Residue replacements in an antibody Fv modelled against a Sphingomonadaceae HTH domain-containing protein

The starting design was an antibody Fv placed against a DNA-binding helix-turn-helix (HTH) domain-containing protein from Sphingomonadaceae. All structures and effects described here came from a structural model and remain unverified predictions.

Target sequence: MAQGAAISVEDLAFATGETAPITLPPANTTLEEEVTALERRRILEALERNGHNHTHTARDLGLSRVGLLKKVDRMGLR

Starting design: VH: EVQLVQSGAEVKKPGASVKVSCKASGFNFLRYLIHWVRQRPGQGLEWIGWINPDKRITMFDPKFQGKARITVDASISTAYLELSRLRSDDTAVYYCSRSTGGYWGQGTLVTVSS VL: AVVMTQTPLSLPVTLGQPASISCKSSQSPEDGLGILWINWFQQRPGQSPKRLIYLVSERDSGVPDRFSGSGSGTDFTLKISRVEAEDLGVYYCWQSGVNPSTFGQGTKLEIK

Folding the sequences together gives this model.
């Protein structure tokens, strides 16, 4: 995942998404809210990284194309 | 802290080439697109293209196809913009940006004059 | 390519009053999943652009809540509820969901 001998804060942010690269845990959030926030960040980051190609994005995330569309719909991203 | 630090100003003659660098720090270089954007004197922002540093895939605005080349050296977390066959109207500030512009380099002035 | 058209190109305002900037796209700027990647930037004289808004309406970290974005389809708006002196500069919309990515022409915000 990361280059070099040490894991940095940015490497952890890479694993959790772009929108919050150095993030204090949100106060009073449920597990479900945290998982949804992670999925949202991962999907948005992957779309940008893959130039908005949804087939490449789904593959990158280990999702089917339909699975990706369902998550996008559920999150209100469209 | 995320930083994008660009190389210094360049003065070139028409017909020459220039290579501008953008050194990234504070994030995983391979995980984000690097965009290049130019701003000619007194004008707005123009998108040039992006590179995926991991896969080395690029995309360009058609008007820069064949004019611009975007490359990376992942070992030093650096992206490059190379412009060839420079003309006076290529005089501009050139910016690099991470992804959708949450972070920008400081800009590099390239002046093309005889 | 998707052309982004901003209006007005010059916007004189009185401090403390609202400002509104329009950005219209020539065709849908939705990416292949139907997501609108509309961003708004502020550029102060001699500085790099600074992102204010992404995904149409999400404020970037550290951006005052007097800035808000809205829109759908092909029509997008940036609003400043009460203009302050530090808000002077040029504002750009940028669609990044459809390649080639494109900017609007910019709107220069000036104090009357």
């Amino acid at each position: 995942m990361a280059q070099g001998a040490a894991i940095s804060v940015e490497d952890l942010a890479f694993a959790t998404g772009e929108t919050a690269p150095i993030t204090l845990p949100p106060a009073n959030t449920t597990l479900e809210e945290e998982v949804t926030a992670l999925e949202r960040r991962r999907i948005l980051e992957a779309l940008e990284r893959n130039g908005h190609n949804h087939t490449h994005t789904a593959r990158d995330l280990g999702l089917s194309r339909v699975g990706l569309l369902k998550k996008v719909d559920r999150m209100g991203l469209r | 802290e995320v930083q994008l630090v660009q190389s210094g100003a360049e003065v070139k003659k028409p017909g020459a080439s220039v290579k501008v660098s953008c050194k990234a720090s504070g994030f995983n270089f391979l995980r984000y697109l690097i965009h290049w954007v130019r701003q000619r004197p007194g004008q707005g922002l123009e998108w040039i293209g992006w590179i995926n540093p991991d896969k080395r895939i690029t995309m360009f605005d058609p008007k820069f196809q064949g004019k611009a080349r975007i490359t990376v050296d992942a070992s030093i977390s650096t992206a490059y913009l190379e412009l060839s066959r420079l003309r006076s109207d290529d005089t501009a500030v050139y910016y690099c940006s991470r992804s959708t512009g949450g972070y920008w380099g400081q800009g590099t002035l390239v002046t093309v004059s005889s | 390519a998707v052309v982004m058209t901003q209006t007005p190109l010059s916007l004189p305002v009185t401090l403390g009053q609202p400002a509104s900037i329009s950005c219209k796209s020539s065709q849908s700027p939705e990416d292949g999943l139907g997501i609108l990647w509309i961003n708004w930037f502020q550029q102060r004289p001699g500085q790099s652009p600074k992102r204010l808004i992404y995904l149409v309406s999400e404020r970037d970290s550290g951006v005052p809540d007097r800035f808000s974005g809205s829109g759908s389809g092909t029509d997008f708006t940036l609003k400043i509820s009460r203009v302050e002196a530090e808000d002077l500069g040029v504002y750009y919309c940028w669609q990044s969901g459809v390649n080639p990515s494109t900017f609007g022409q910019g709107t220069k915000l000036e104090i009357k």

Numbering runs sequentially along each chain. Binder residues carry HC (heavy chain) or LC (light chain), and unprefixed residues belong to the target.

The Fv lay across a target helix and the loop following it. The heavy chain contacted Glu45, Glu48, Arg49 and Gly51 and reached Glu18 in another loop. LC CDR1 met His52 and a nonpolar patch comprising Leu44, Leu47, Leu68, Leu69, Val72 and Leu77, while LC Glu58 paired with Arg40. Each design was built on and compared with the baseline, the best design up to that point.

Design 1. For LC Leu55Phe, the predicted binding outlook was strongly negative. The CDR2 leucine had rested against Leu44, and with phenylalanine the complex could not be modelled reliably. The rigid ring may have been too large for this space.

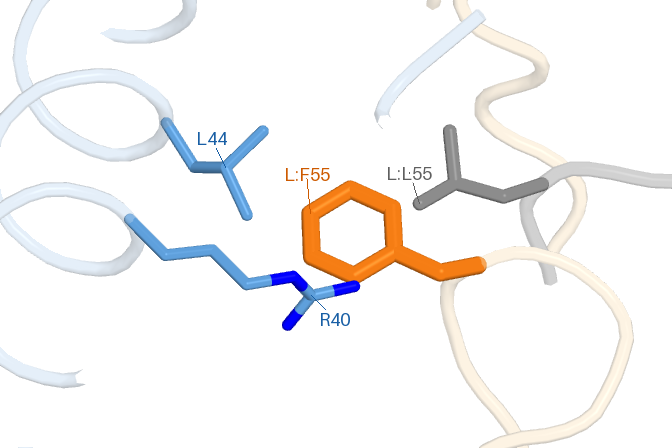
LC Leu55Phe near target Arg40 and Leu44, with the old side chain gray, the new one orange and target residues blue. Here and below, any dashes link polar atoms that lie close in one sampled model; the text follows the consensus of the predictions, so the two can differ.

Design 2. The LC Leu33Val variant was predicted to grip the target more tightly, and it became the baseline. This CDR1 position kept its packing against Leu47, His54 and Leu69 and its backbone hydrogen bond to Arg78, while exchanging Leu68 for Val72. The shorter, still hydrophobic side chain probably fitted the patch more comfortably.

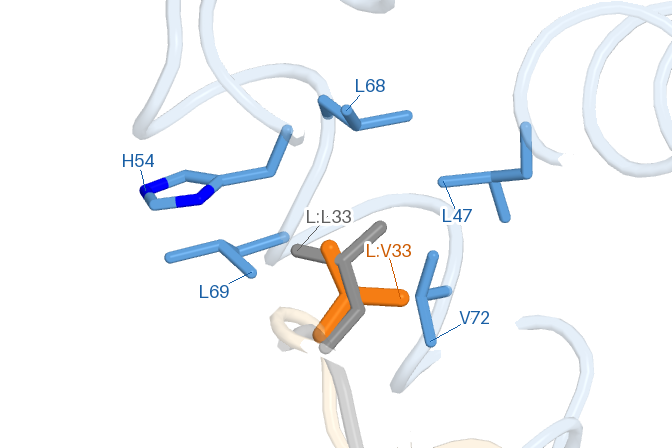
LC Leu33Val with target Leu47, His54, Leu68, Leu69 and Val72.

Design 3. The computed outcome of LC Gly34Pro + LC Ile35Val was a large loss of binding. LC Gly34 had only grazed Leu77 and Arg78, whereas proline lay against Val72. LC Ile35 had covered Val72 and Leu77, but valine met Leu44 instead. The Fv shifted and, despite new hydrogen bonds elsewhere, lost those from HC Thr100 to Glu48 and LC Trp37 to His52. A stiffened loop, a shortened side chain or both could have been responsible.

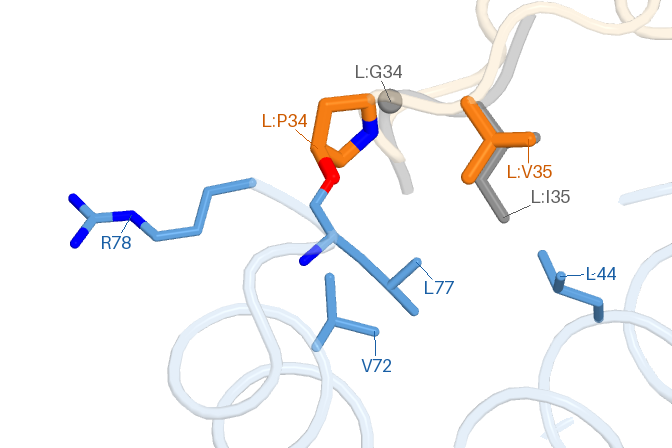
LC Gly34Pro + LC Ile35Val with target Leu44, Val72, Leu77 and Arg78, the old binder overlaid on the new pose.

Design 4. For LC Gly32Asn + LC Leu55Lys, the modelled binding outlook was negative. Where glycine had made little contact, asparagine hydrogen-bonded to the His52 backbone and leaned on His54. Lysine still touched Leu44 but brought a positive charge near Arg40. The pose moved, breaking the LC Glu58 salt bridge to Arg40 and the LC Trp37 hydrogen bond to His52. Repulsion was a plausible cause, although neither replacement was examined alone.

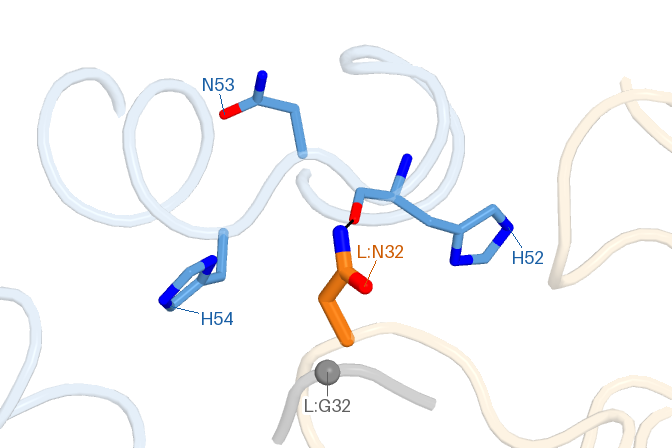
LC Gly32Asn beside target His52, Asn53 and His54.

Design 5. The LC Val33Asn variant had a looser predicted grip than the baseline. Asparagine stayed against His54 and bonded to the His52 backbone, but gave up Leu47, Leu69, Val72 and the backbone bond to Arg78. The Fv shifted, and LC Asn99 lost its hydrogen bond to Gly51. A polar amide was apparently a poor substitute for hydrophobic packing here.

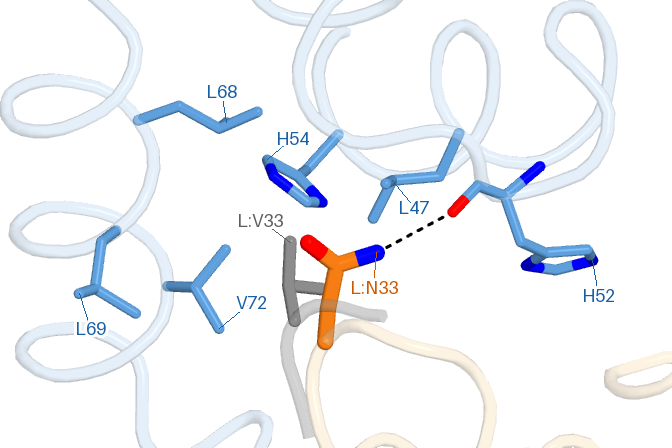
LC Val33Asn with target Leu47, His52, His54, Leu68, Leu69 and Val72.

Design 6. The predicted outcome of LC Gly32Ser was a gain in binding, and the replacement was carried forward. Glycine had only brushed His52 and His54, whereas serine hydrogen-bonded to both backbones and packed against His54. Its small hydroxyl side chain seemed able to reach the target's main chain without displacing other contacts.

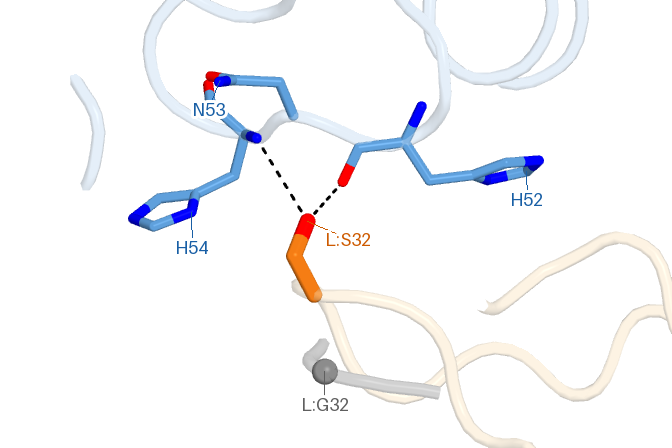
LC Gly32Ser beside target His52, Asn53 and His54.

Design 7. For HC Leu33Phe, the computed binding outlook was strongly negative. This CDR1 leucine had lain against Glu48 and Arg49, and the variant yielded no dependable pose. The site presumably accommodated an aliphatic side chain more easily than a bulky ring.

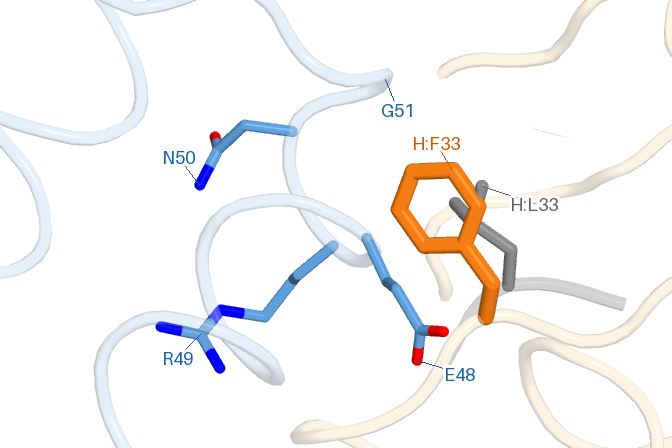
HC Leu33Phe near target Glu48, Arg49, Asn50 and Gly51.

Design 8. The HC Ile34Met variant's modelled grip was about the same as before, and the baseline was kept. Neither residue made lasting contact with the target, consistent with a conservative change outside the interface.

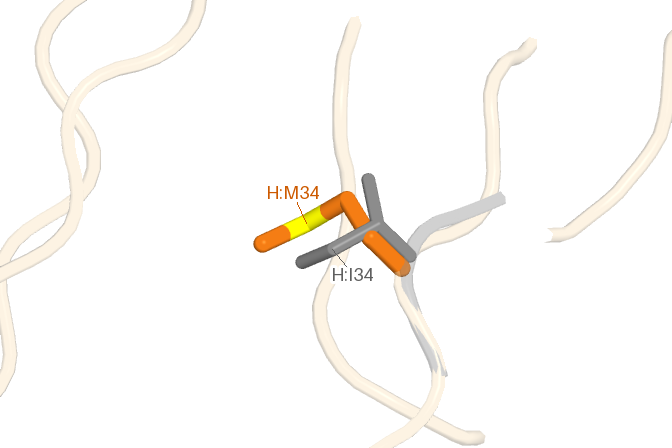
HC Ile34Met, with no target residue close enough to be drawn.

Design 9. The predicted outcome of HC Thr100Phe was no real change in binding, so it was not adopted. The CDR3 threonine had packed against Glu48 and hydrogen-bonded to it through side chain and backbone. Phenylalanine retained only the packing, its larger surface perhaps offsetting the lost bonds.

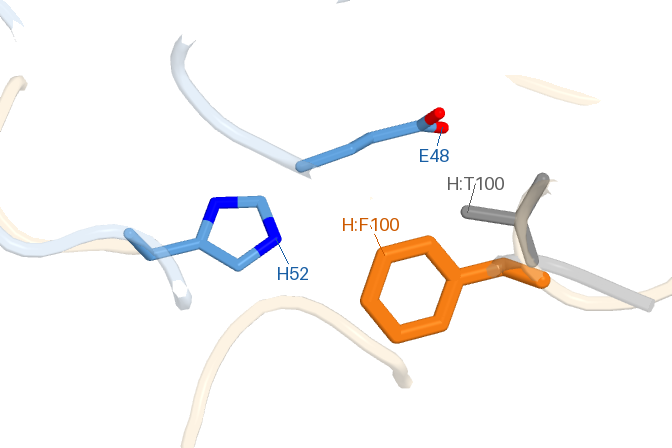
HC Thr100Phe with target Glu48 and His52.

Design 10. For LC Ser32Arg, the predicted binding outlook was negative. Arginine remained against His54 but lacked serine's hydrogen bonds to the target backbone. Packing of HC Thr100 on Glu48 and LC Val33 on Leu68 also disappeared, although HC Lys55 gained a salt bridge to Asp60. The long side chain probably could not place a donor as close in as serine had.

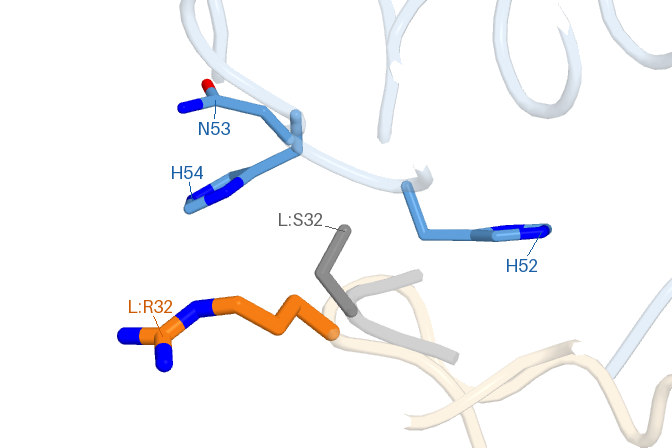
LC Ser32Arg beside target His52, Asn53 and His54.

Design 11. The HC Thr100Phe + LC Glu58Asp variant had a tighter computed grip and became the baseline. Phenylalanine lost threonine's side-chain hydrogen bond, but this time kept the backbone bond to Glu48 and spread across Leu44, Glu45 and Glu48. Aspartate preserved the salt bridge to Arg40. HC Tyr32 gained packing and a hydrogen bond with Glu45, while LC Val33 lost Leu68 and Val72. Since phenylalanine alone had been neutral, the shorter acid may have helped the ring settle against the helix, but aspartate was never examined by itself.

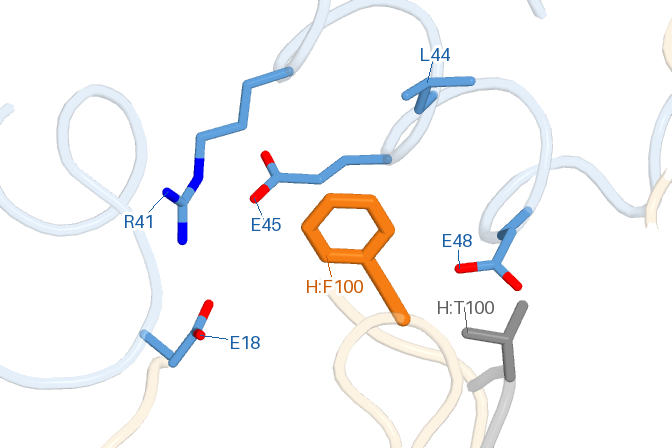
HC Thr100Phe with target Leu44, Glu45 and Glu48, the old binder overlaid on the new pose.

Design 12. The modelled outcome of HC Gly26Leu + HC Phe27Ala was a loss of binding. Neither position held the target before or after, and HC His35 even gained a hydrogen bond to Glu48, so the contacts did not explain the result. The glycine and the aromatic ring may have supported the shape of HC CDR1.

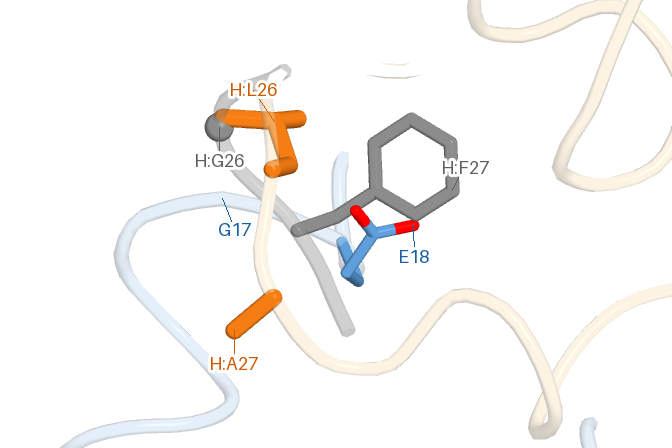
HC Gly26Leu + HC Phe27Ala near target Gly17 and Glu18.

Design 13. For HC Gly26Val + HC Phe100Asn, the computed binding outlook was negative. HC position 26 again stayed clear of the target. Asparagine kept the packing and backbone bond at Glu48 but did not reach Leu44 or Glu45, while LC Val33 regained Val72. Reduced coverage of the helix, removal of the glycine or both could have accounted for the decline.

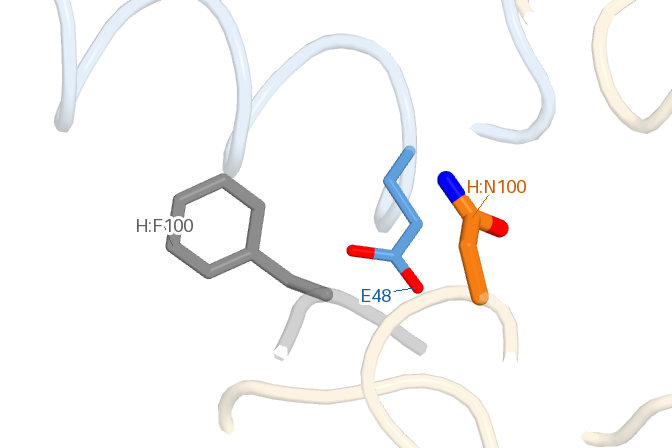
HC Phe100Asn with target Glu48, the old binder overlaid on the new pose.

Design 14. The LC Ser96Asn variant's predicted grip was neither tighter nor looser, and the baseline stood. This CDR3 position bonded to His52 through its own backbone, which either residue could supply. A new hydrogen bond from HC His35 to Glu48 brought no evident benefit.

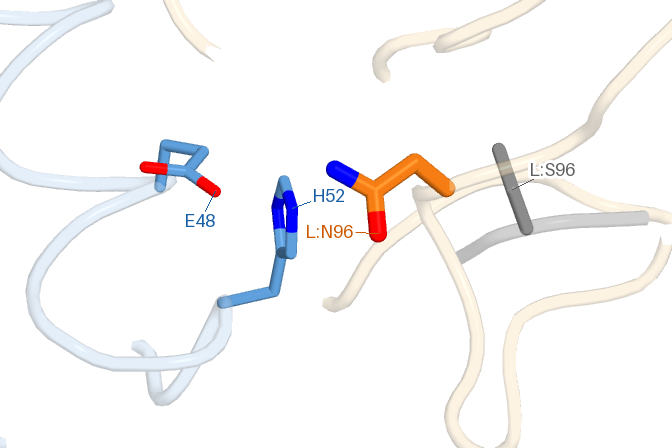
LC Ser96Asn with target Glu48 and His52.

Design 15. The predicted outcome of HC Tyr32Asn + HC Arg98Asn was a loss of binding. Tyrosine had packed against and hydrogen-bonded to Glu45, which its replacement hardly reached, and the arginine's salt bridge to Glu18 vanished. The pose shifted, and LC Ser32 lost its packing on His54. The short, neutral amides seemed unable to engage these acids, though their separate effects were unresolved.

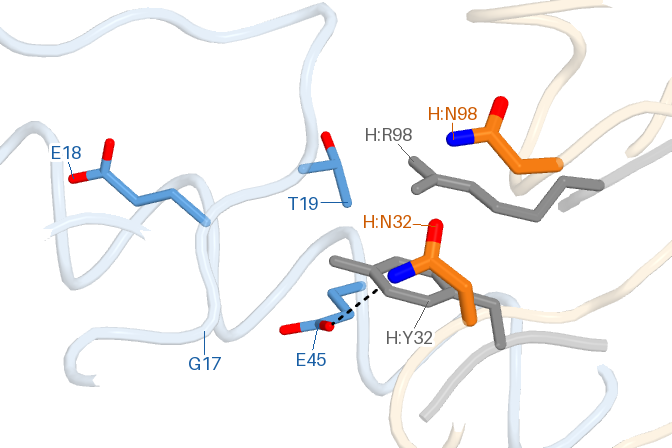
HC Tyr32Asn + HC Arg98Asn with target Glu18 and Glu45.

Design 16. For LC Trp37Val, the modelled binding outlook was strongly negative. Tryptophan had spanned Leu44, Leu47, Glu48 and His52 and hydrogen-bonded to His52. With valine, no reliable placement emerged, probably because it offered neither the broad surface nor the hydrogen-bond donor of the indole.

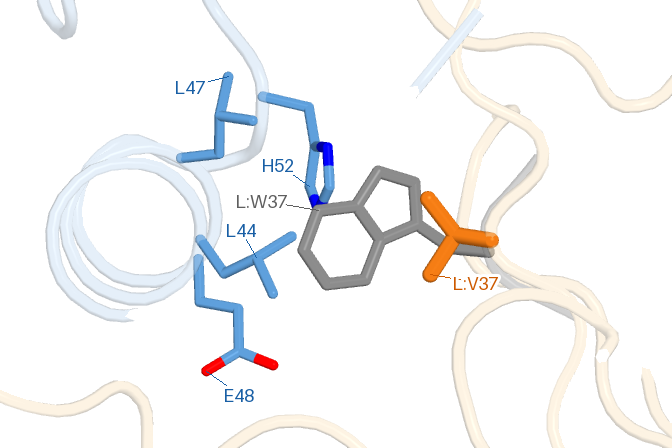
LC Trp37Val with target Leu44, Leu47, Glu48 and His52.

Design 17. The LC Ile35Phe variant's predicted grip was far looser. The ring kept Val72 but exchanged Leu77 for Leu44 and Leu47. As the Fv shifted, LC Val33 regained Leu68 and Val72 but lost its backbone bond to Arg78, and HC Tyr32 released Glu45. The added bulk apparently gained local packing at the expense of the overall fit.

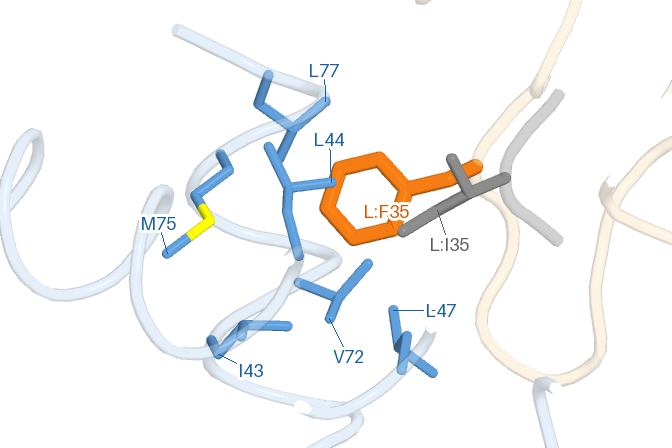
LC Ile35Phe with target Leu44, Leu47, Val72 and Leu77.

The best design overall was design 11, carrying LC Gly32Ser + LC Leu33Val + LC Glu58Asp + HC Thr100Phe. Its interface was modelled with confidence, and it was predicted to bind far better than the starting design.

Final design: VH: EVQLVQSGAEVKKPGASVKVSCKASGFNFLRYLIHWVRQRPGQGLEWIGWINPDKRITMFDPKFQGKARITVDASISTAYLELSRLRSDDTAVYYCSRSFGGYWGQGTLVTVSS VL: AVVMTQTPLSLPVTLGQPASISCKSSQSPEDSVGILWINWFQQRPGQSPKRLIYLVSDRDSGVPDRFSGSGSGTDFTLKISRVEAEDLGVYYCWQSGVNPSTFGQGTKLEIK

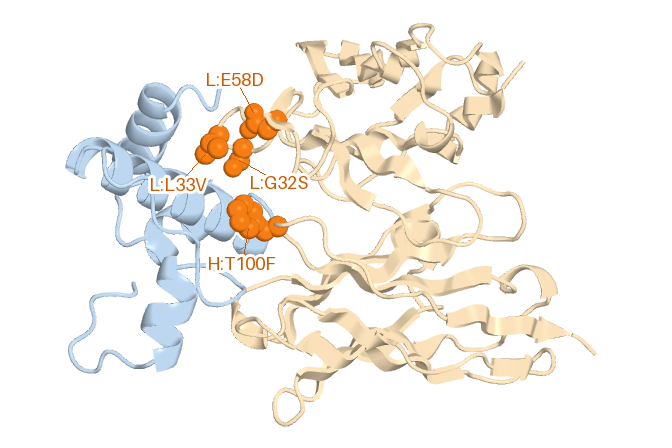
The final complex, with the target pale blue, the binder pale orange and side chains differing from the start as orange spheres.

Against this target, the predictions favored closely fitted hydrophobic side chains: LC Trp37 across Leu44, Leu47, Glu48 and His52, LC Val33 against Leu47 and Leu69, LC Ile35 against Val72 and Leu77, LC Leu55 on Leu44, and HC Leu33 on Glu48 and Arg49. The backbone around His52 and His54 suited a small hydrogen-bonding residue, LC Ser32. The charged surface was best met by HC Arg98 at Glu18, HC Tyr32 at Glu45, and LC Asp58 at Arg40 combined with HC Phe100 along the helix.

The predictions disfavored phenylalanine at HC 33, LC 35 and LC 55, a small residue at LC 37, asparagine at LC 33 and arginine at LC 32. On the weaker evidence of paired replacements, they also argued against positive charge near Arg40, proline at LC 34 with valine at LC 35, and disturbing HC Gly26 and HC Phe27.